Designing a minibinder against a DUF309 domain-containing protein

A phenylalanine sits on a helix of our target, offering a flat, greasy ring among charged and polar neighbors. The target is a DUF309 domain-containing protein from a Planctomycetota bacterium, and the binder is a helical minibinder of 89 residues. However plausible they look, all structures and binding effects here are computed, not measured.

Target sequence: MGDGGDFIGLPDTVLWQRALKFYRAHDWFMVHEVLEVLWKRSSGNDAEFYQAFLQAAVSLYHYANANFSGARTLAKSAISRFADLPAGFHGVDVHGFLNQFEALMSPIINGVQGLRPLDASMAPKIQAP

Starting binder: MSIEELMKLLAEVVEKDPEKRIKVMREIAEEFAKLPPEEKKKLAKKAIEMIKKNPELKEYFSPPNSSRGVHLFGVLTEEEFKKLLEEDQ

Predicted structure:
Amino acid sequence: MGDGGDFIGLPDTVLWQRALKFYRAHDWFMVHEVLEVLWKRSSGNDAEFYQAFLQAAVSLYHYANANFSGARTLAKSAISRFADLPAGFHGVDVHGFLNQFEALMSPIINGVQGLRPLDASMAPKIQAP
Amino acid sequence: MSIEELMKLLAEVVEKDPEKRIKVMREIAEEFAKLPPEEKKKLAKKAIEMIKKNPELKEYFSPPNSSRGVHLFGVLTEEEFKKLLEEDQ
Repeated sequence: MGDGGDFIGLPDTVLWQRALKFYRAHDWFMVHEVLEVLWKRSSGNDAEFYQAFLQAAVSLYHYANANFSGARTLAKSAISRFADLPAGFHGVDVHGFLNQFEALMSPIINGVQGLRPLDASMAPKIQAP
Repeated sequence: MSIEELMKLLAEVVEKDPEKRIKVMREIAEEFAKLPPEEKKKLAKKAIEMIKKNPELKEYFSPPNSSRGVHLFGVLTEEEFKKLLEEDQ
């Protein structure tokens, strides 16, 4: 139960805290790894919540690596999922994040040419306790 | 280590050593991101062949879709990936 050095044995609350820490460090690959564990063992709105942030993180990963096609695909999916969630969920300002994320990803979604890779400092902020 | 060697190593460790799996996947993702689009597509096709031999790898090499977010191979659409899997079966 969490003593093996892997994610599967850890409680959901610990894993979410780790995902937040990785997100704030702009380590979107590790955000994805943690949220995939949470998503695979959850259901309903919990699963949708984790999947939305997971897809947003992978979108930012691709954007940072100039893979704009992959970033666009995941951004569209994440935006749709965030829109279907309550405005606040698990103490997170979900629609506040959605508004920031949608604004950031709009040039990619609209096919603007000549974009630079993501500057990590421009990533949307997750407001949570 | 080449990306193809890393993909073979991933197949050996995928369910046996979670920390090594994550480390190897991170290395694959970093090297894949540096590749030109045509090389990315070649490796996506090789990943399909590897999944045929080890179906457990599907979770790690699948393109983005509504169910998964792990997508080392964002150059293919979900439909293109499914078609390649079906044609090779």

That phenylalanine is target F29, and M25, R26 and A29 from the binder's second helix start out resting against it. Salt bridges join binder R21, R26, E59 and R68 to target E33, D27, K40 and E36, respectively. Each round mutates the best binder so far, which we call the working design.

In round 1, with E19->L/A33->L in place, the target is predicted to be engaged about as well as by the starting design. Both positions lie in helix 2. L19 leans on target G5 as the glutamate does, while L33 keeps the contact with target N65 and reaches Y61. The extra hydrophobic surface brings no clear gain, and neither mutation is kept.

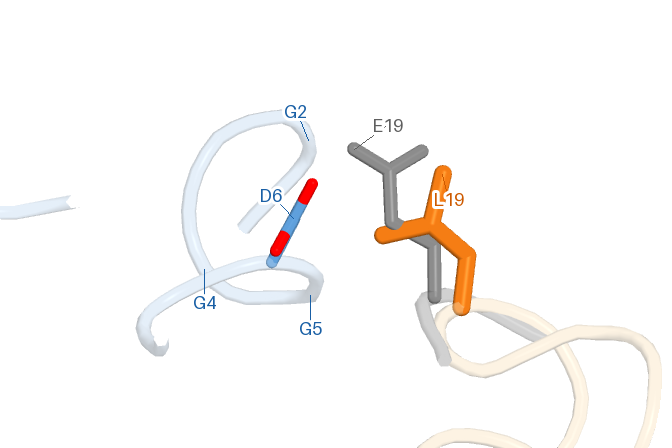
E19->L near target G2, G4, G5 and D6, with the old side chain gray, the new one orange and target residues blue. Each close-up shows one of several predicted models, with close polar atoms joined by dashes; the text follows the consensus of the predictions, so the two can differ.

In round 2, with H71->F applied, predicted binding is maintained. The histidine, in helix 5, only grazes target H62, whereas the phenylalanine lies against target F29 and the binder shifts position. The new aromatic contact is not enough alone, so the starting design stays.

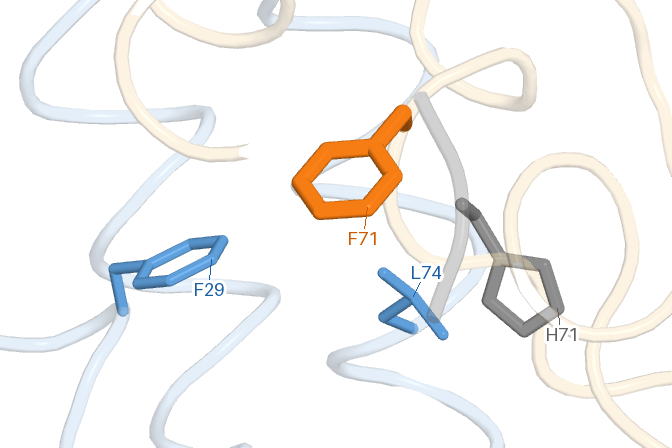
H71->F with target F29 and L74.

In round 3, modelling places A33->Q/P63->N/N65->P/H71->F above the working design. The binder shifts, and F71 nestles among target F29, V58 and Y61. Q33 stays against target N65 and uses its amide to hydrogen bond with N67. In the binder's loop, P65 meets the ring of target W39 and N63 brushes target K40.

Elsewhere, binder I22 reaches target F29, and binder S67 and the V70 backbone hydrogen bond to target H32 and H62, respectively. Binder E59 loses its salt bridge. Since F71 alone is neutral, the gain seems to need at least one companion, though we cannot say which. All four mutations carry forward.

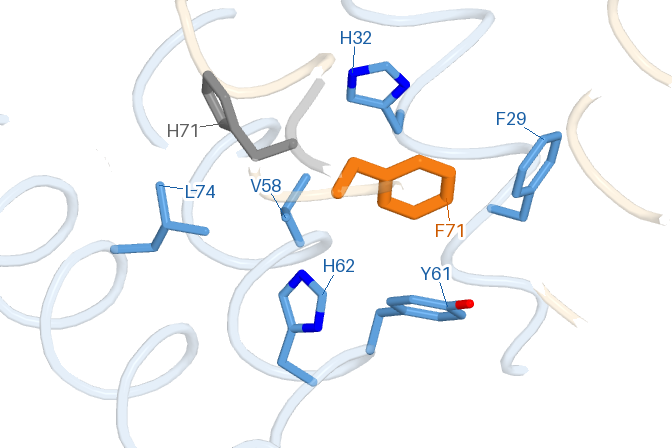
H71->F with target F29, H32, V58, Y61, H62 and L74.

Round 4 brings R21->H/R26->W/K40->Y/R68->E, and the computed verdict is a severely impaired binder. The variant cannot be placed reliably, so we reason from what it removes: the arginine salt bridges to target E33, D27 and E36, and a hydrogen bond from binder K40, in helix 3, to target N67. Stripping positive charge from opposite an acidic surface is a likely cause, but no single mutation can be blamed. None is kept.

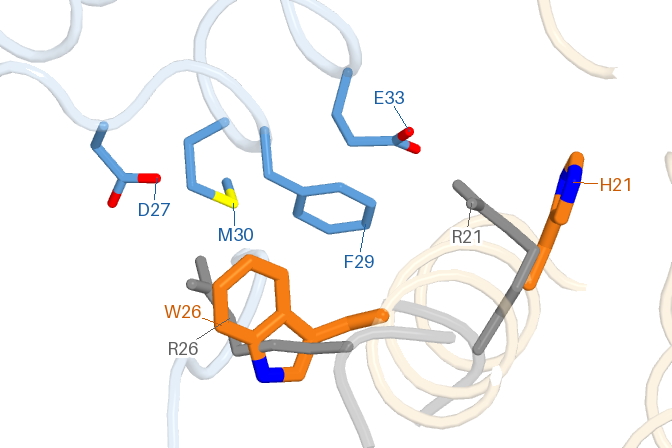
R26->W and R21->H with target D27, F29, M30 and E33.

In round 5, I'd call R26->I a predicted loser for binding. Arginine does two jobs from helix 2, pairing its charged tip with target D27 and lying against F29. Isoleucine is shorter and uncharged, and the variant has no trustworthy placement. This isolated change suggests that arginine's reach, charge or both matter, and R26 stays.

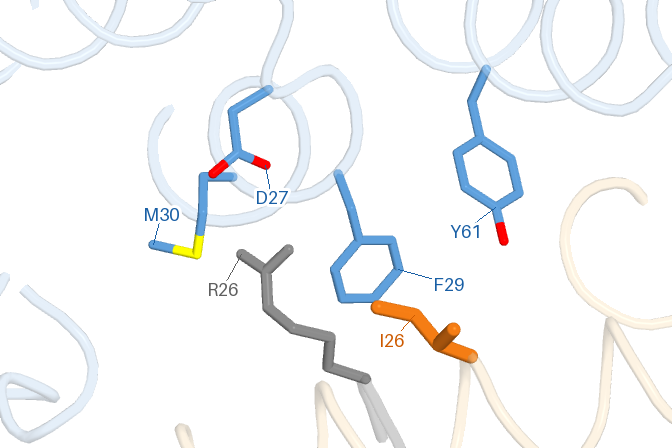
R26->I with target D27, F29, M30 and Y61.

Round 6 compares F71->S/E78->D with the working design, and its modelled binding is judged worse. Little serine gives up the ring's contacts with target F29, V58 and Y61. Binder I22 and M25 also leave F29, and binder S67 loses its bond to target H32. Position 78, in helix 6, has no lasting contact either way, so the vacated hydrophobic patch is the likelier cause. We discard the pair.

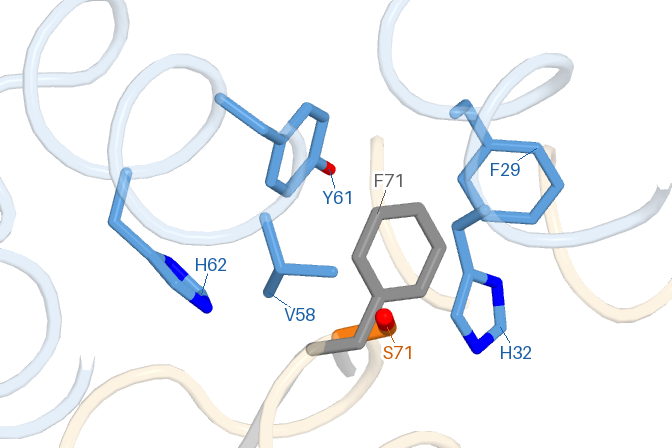
F71->S with target F29, H32, V58, Y61 and H62.

In round 7, with Q33->H/K40->N in place, the target is expected to be engaged about as well as before. Both original side chains hydrogen bond to target N67, and both bonds go. In exchange, H33 rests against target Y61 and N65 and hydrogen bonds to Y61, binder S67 bonds to target E36, and binder F71 reaches target H32. It looks like an even trade, and the working design stands.

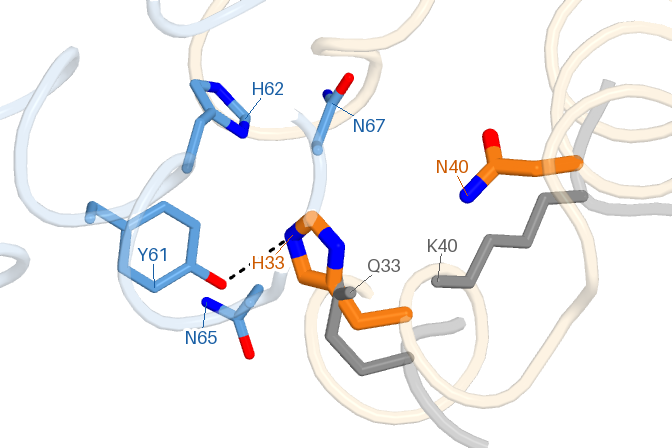
Q33->H/K40->N with target Y61, H62, N65 and N67.

In round 8, with E59->K applied, predicted binding is enhanced. Neither side chain holds a contact with the target from this position in helix 4; recall that the glutamate's salt bridge disappears in round 3. Binder S67 gains a hydrogen bond to target E36, and extra positive charge may suit the acidic target at a distance, but direct contacts do not explain the result. K59 is kept.

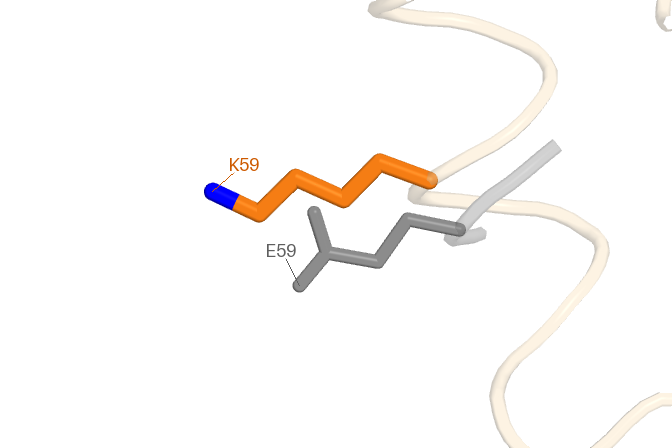
E59->K, with no target residue near enough to draw.

In round 9, the prediction puts I22->K/R26->K/R68->F/V70->F far below the working design. No dependable bound arrangement emerges. Beforehand, binder I22 touches target G5, F29 and E33, binder V70 touches target L74, and the arginines pair with target D27 and E36. The set puts a charge at a packing position and removes one from a salt bridge, and either could hurt. It is dropped.

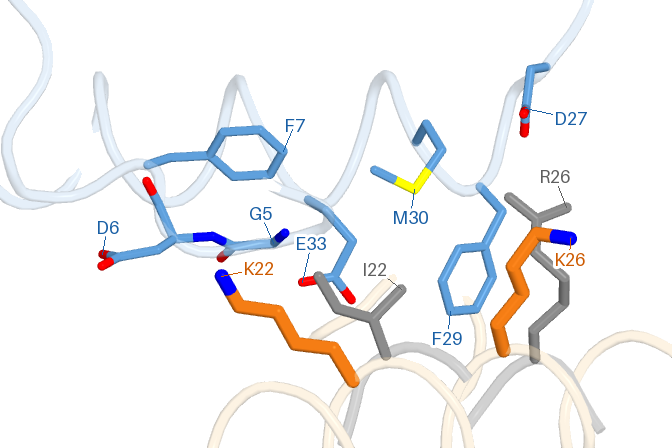
I22->K and R26->K laid onto the earlier design's pose, with target G5, D6, F7, D27, F29, M30 and E33.

Round 10 brings L35->G/F71->L, and the computed verdict is an improved binder. Leucine keeps the contacts with target F29, H32, V58 and Y61 and the backbone hydrogen bond to H62, so an aromatic ring appears unnecessary. Loop position 35 has no stable target contact before or after.

Around them, binder I22 trades target F29 for M30, and binder M25 also leaves F29. Binder P65 replaces P64 against target W39 and bonds through its backbone to target K40. The gain may come from this resettling, with neither mutation isolated. Both carry forward.

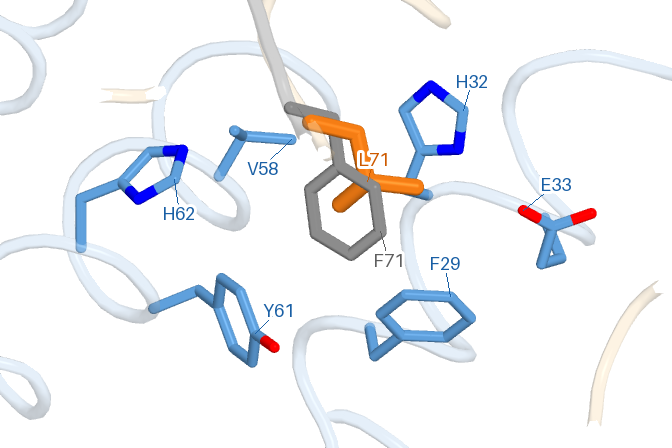
F71->L with target F29, H32, E33, V58, Y61 and H62.

In round 11, I'd call E19->H/R26->T/S66->N/S67->L a heavy loser in predicted binding. Its position on the target is uncertain. Threonine cannot reproduce the R26 salt bridge to target D27, and leucine lacks the hydroxyl of S67, which hydrogen bonds to target H32. These losses plausibly outweigh changes at E19, beside target G4 and G5, and S66, which only skims target E36 and W39. Nothing is kept.

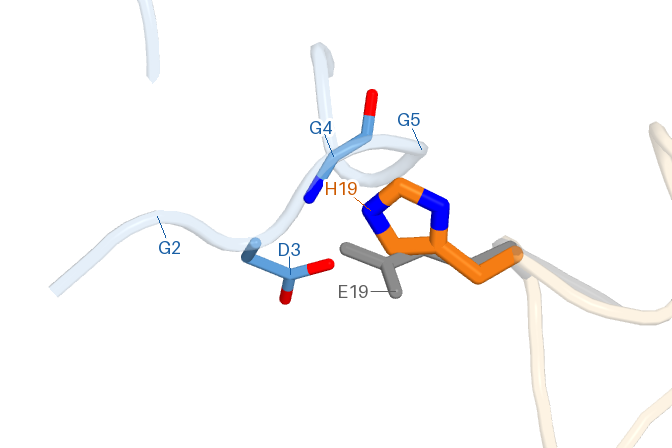
E19->H laid onto the earlier design's pose, with target G2, D3, G4 and G5.

Round 12 compares F32->M/N63->D with the working design, and its modelled binding is judged better. Loop residue 63 exchanges a backbone hydrogen bond to target K40 for a salt bridge, while binder P65 loses its own backbone bond to that lysine. Binder position 32, in helix 2, makes no persistent target contact in either form. Adding a complementary charge with little change in shape is the likelier explanation, although it is not tested alone. We keep both.

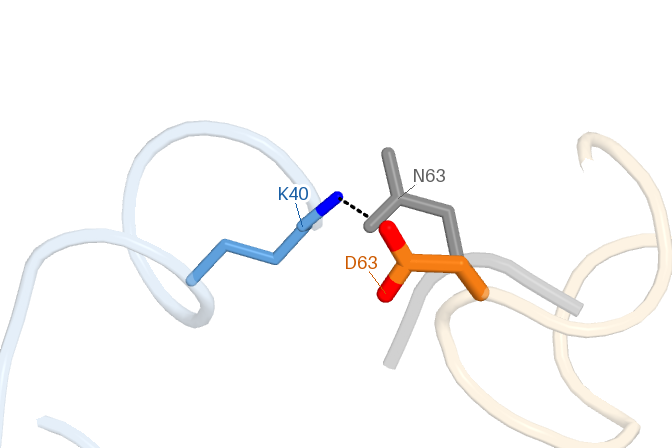
N63->D with target K40.

In round 13, with R68->L/L71->P in place, the target is predicted to be engaged far worse than by the working design. L68 finds target W39 but gives up the salt bridge to E36. P71 only grazes its target neighbors and loses the backbone bond to H62. Proline has no amide hydrogen and may distort helix 5. Binder S67 and T77 also let go of target H32 and T73. The pair is rejected.

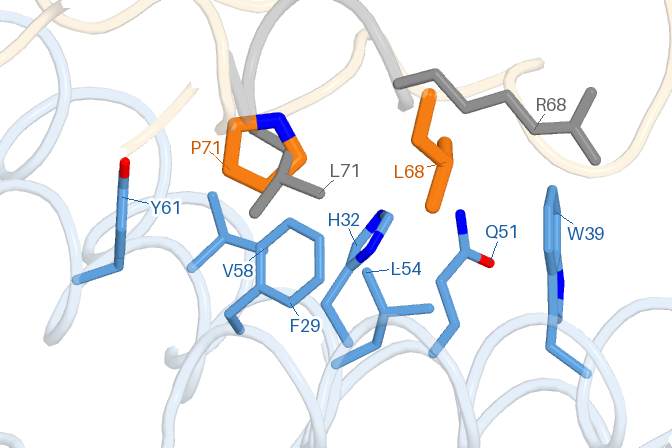
L71->P and R68->L with target F29, H32, W39, Q51, L54, V58 and Y61.

In round 14, with D63->N/L71->P applied, expected binding is sharply reduced. The salt bridge to target K40 goes, and binder R68 no longer lies snugly against target E36. P71 still touches target F29 and H32, but loses V58 and the bond to H62. Proline now features in two large losses, which casts suspicion on it without isolating it. D63 and L71 stay.

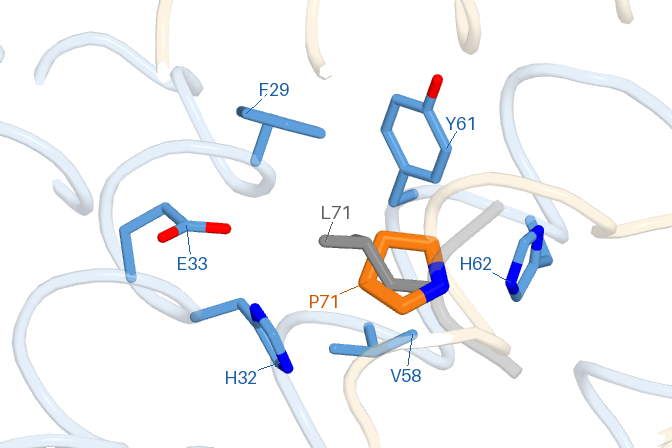
L71->P with target F29, H32, E33, V58, Y61 and H62.

In round 15, modelling places Q33->A/R68->F far below the working design. F68 spreads over target H32, E33 and E36 but cannot form a salt bridge, and a nonpolar ring is probably a poor partner for those carboxylates. A33 retains target N65 but loses the hydrogen bond to N67. Binder D63 and T77 lose their partners too, while I22 gains target G4. Neither mutation is kept.

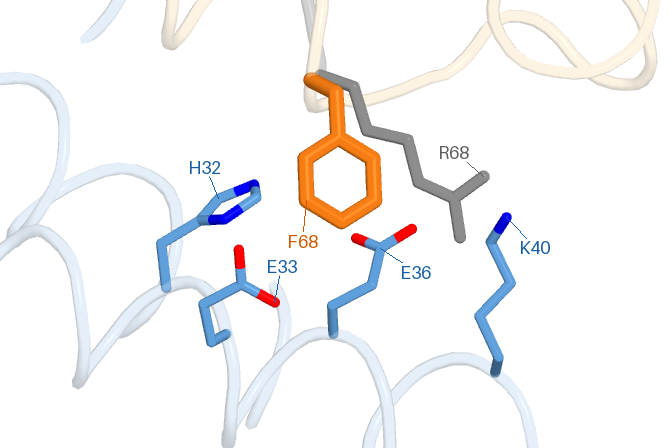
R68->F with target H32, E33, E36 and K40.

Round 16 brings M25->E/Q33->A, and the computed verdict is an impaired binder. The methionine in helix 2 only brushes target F29, but its replacement puts a negative charge near target E33. Alanine again forfeits the bond to target N67. Repulsion and the missing bond may together outweigh new contacts made by binder I22, P65 and S67. The working design is unchanged.

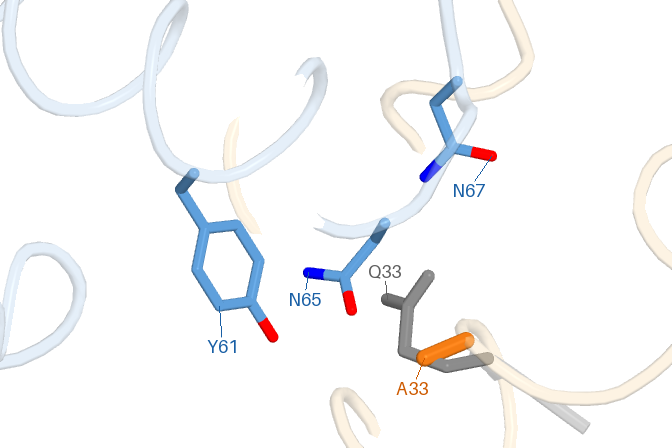
Q33->A with target Y61, N65 and N67.

The best design is therefore the one from round 12, predicted to bind far better than the start and modelled with a confident interface. It carries F32->M/A33->Q/L35->G/E59->K/P63->D/N65->P/H71->L.

Final binder: MSIEELMKLLAEVVEKDPEKRIKVMREIAEEMQKGPPEEKKKLAKKAIEMIKKNPELKKYFSDPPSSRGVLLFGVLTEEEFKKLLEEDQ

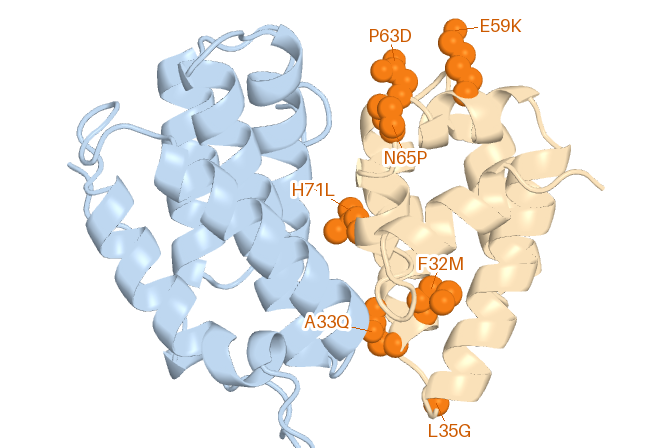
The whole final complex, with the target pale blue, the binder pale orange and side chains that differ from the start as orange spheres.

What does this target want? The predictions favor a hydrophobic center with matched charges around it. Leucine at binder position 71 covers target F29, H32 and V58, while the backbone at 70 and 71 bonds to target H62. Arginine at binder 26 pairs with target D27 and lies across F29 and M30, supported by nonpolar binder I22 and A29. Arginine at binder 68 answers target E36, and aspartate at binder 63 answers target K40. Polar binder side chains complete the interface, with S67 bonding to target H32, and Q33 and K40 to target N67, although that last pair can be traded for other contacts.

The predictions argue against replacing R26, the one loss shown by a single mutation. From combined mutations, they also disfavor a nonpolar or acidic residue at binder 68, serine or proline at 71, glutamate at 25 and alanine at 33.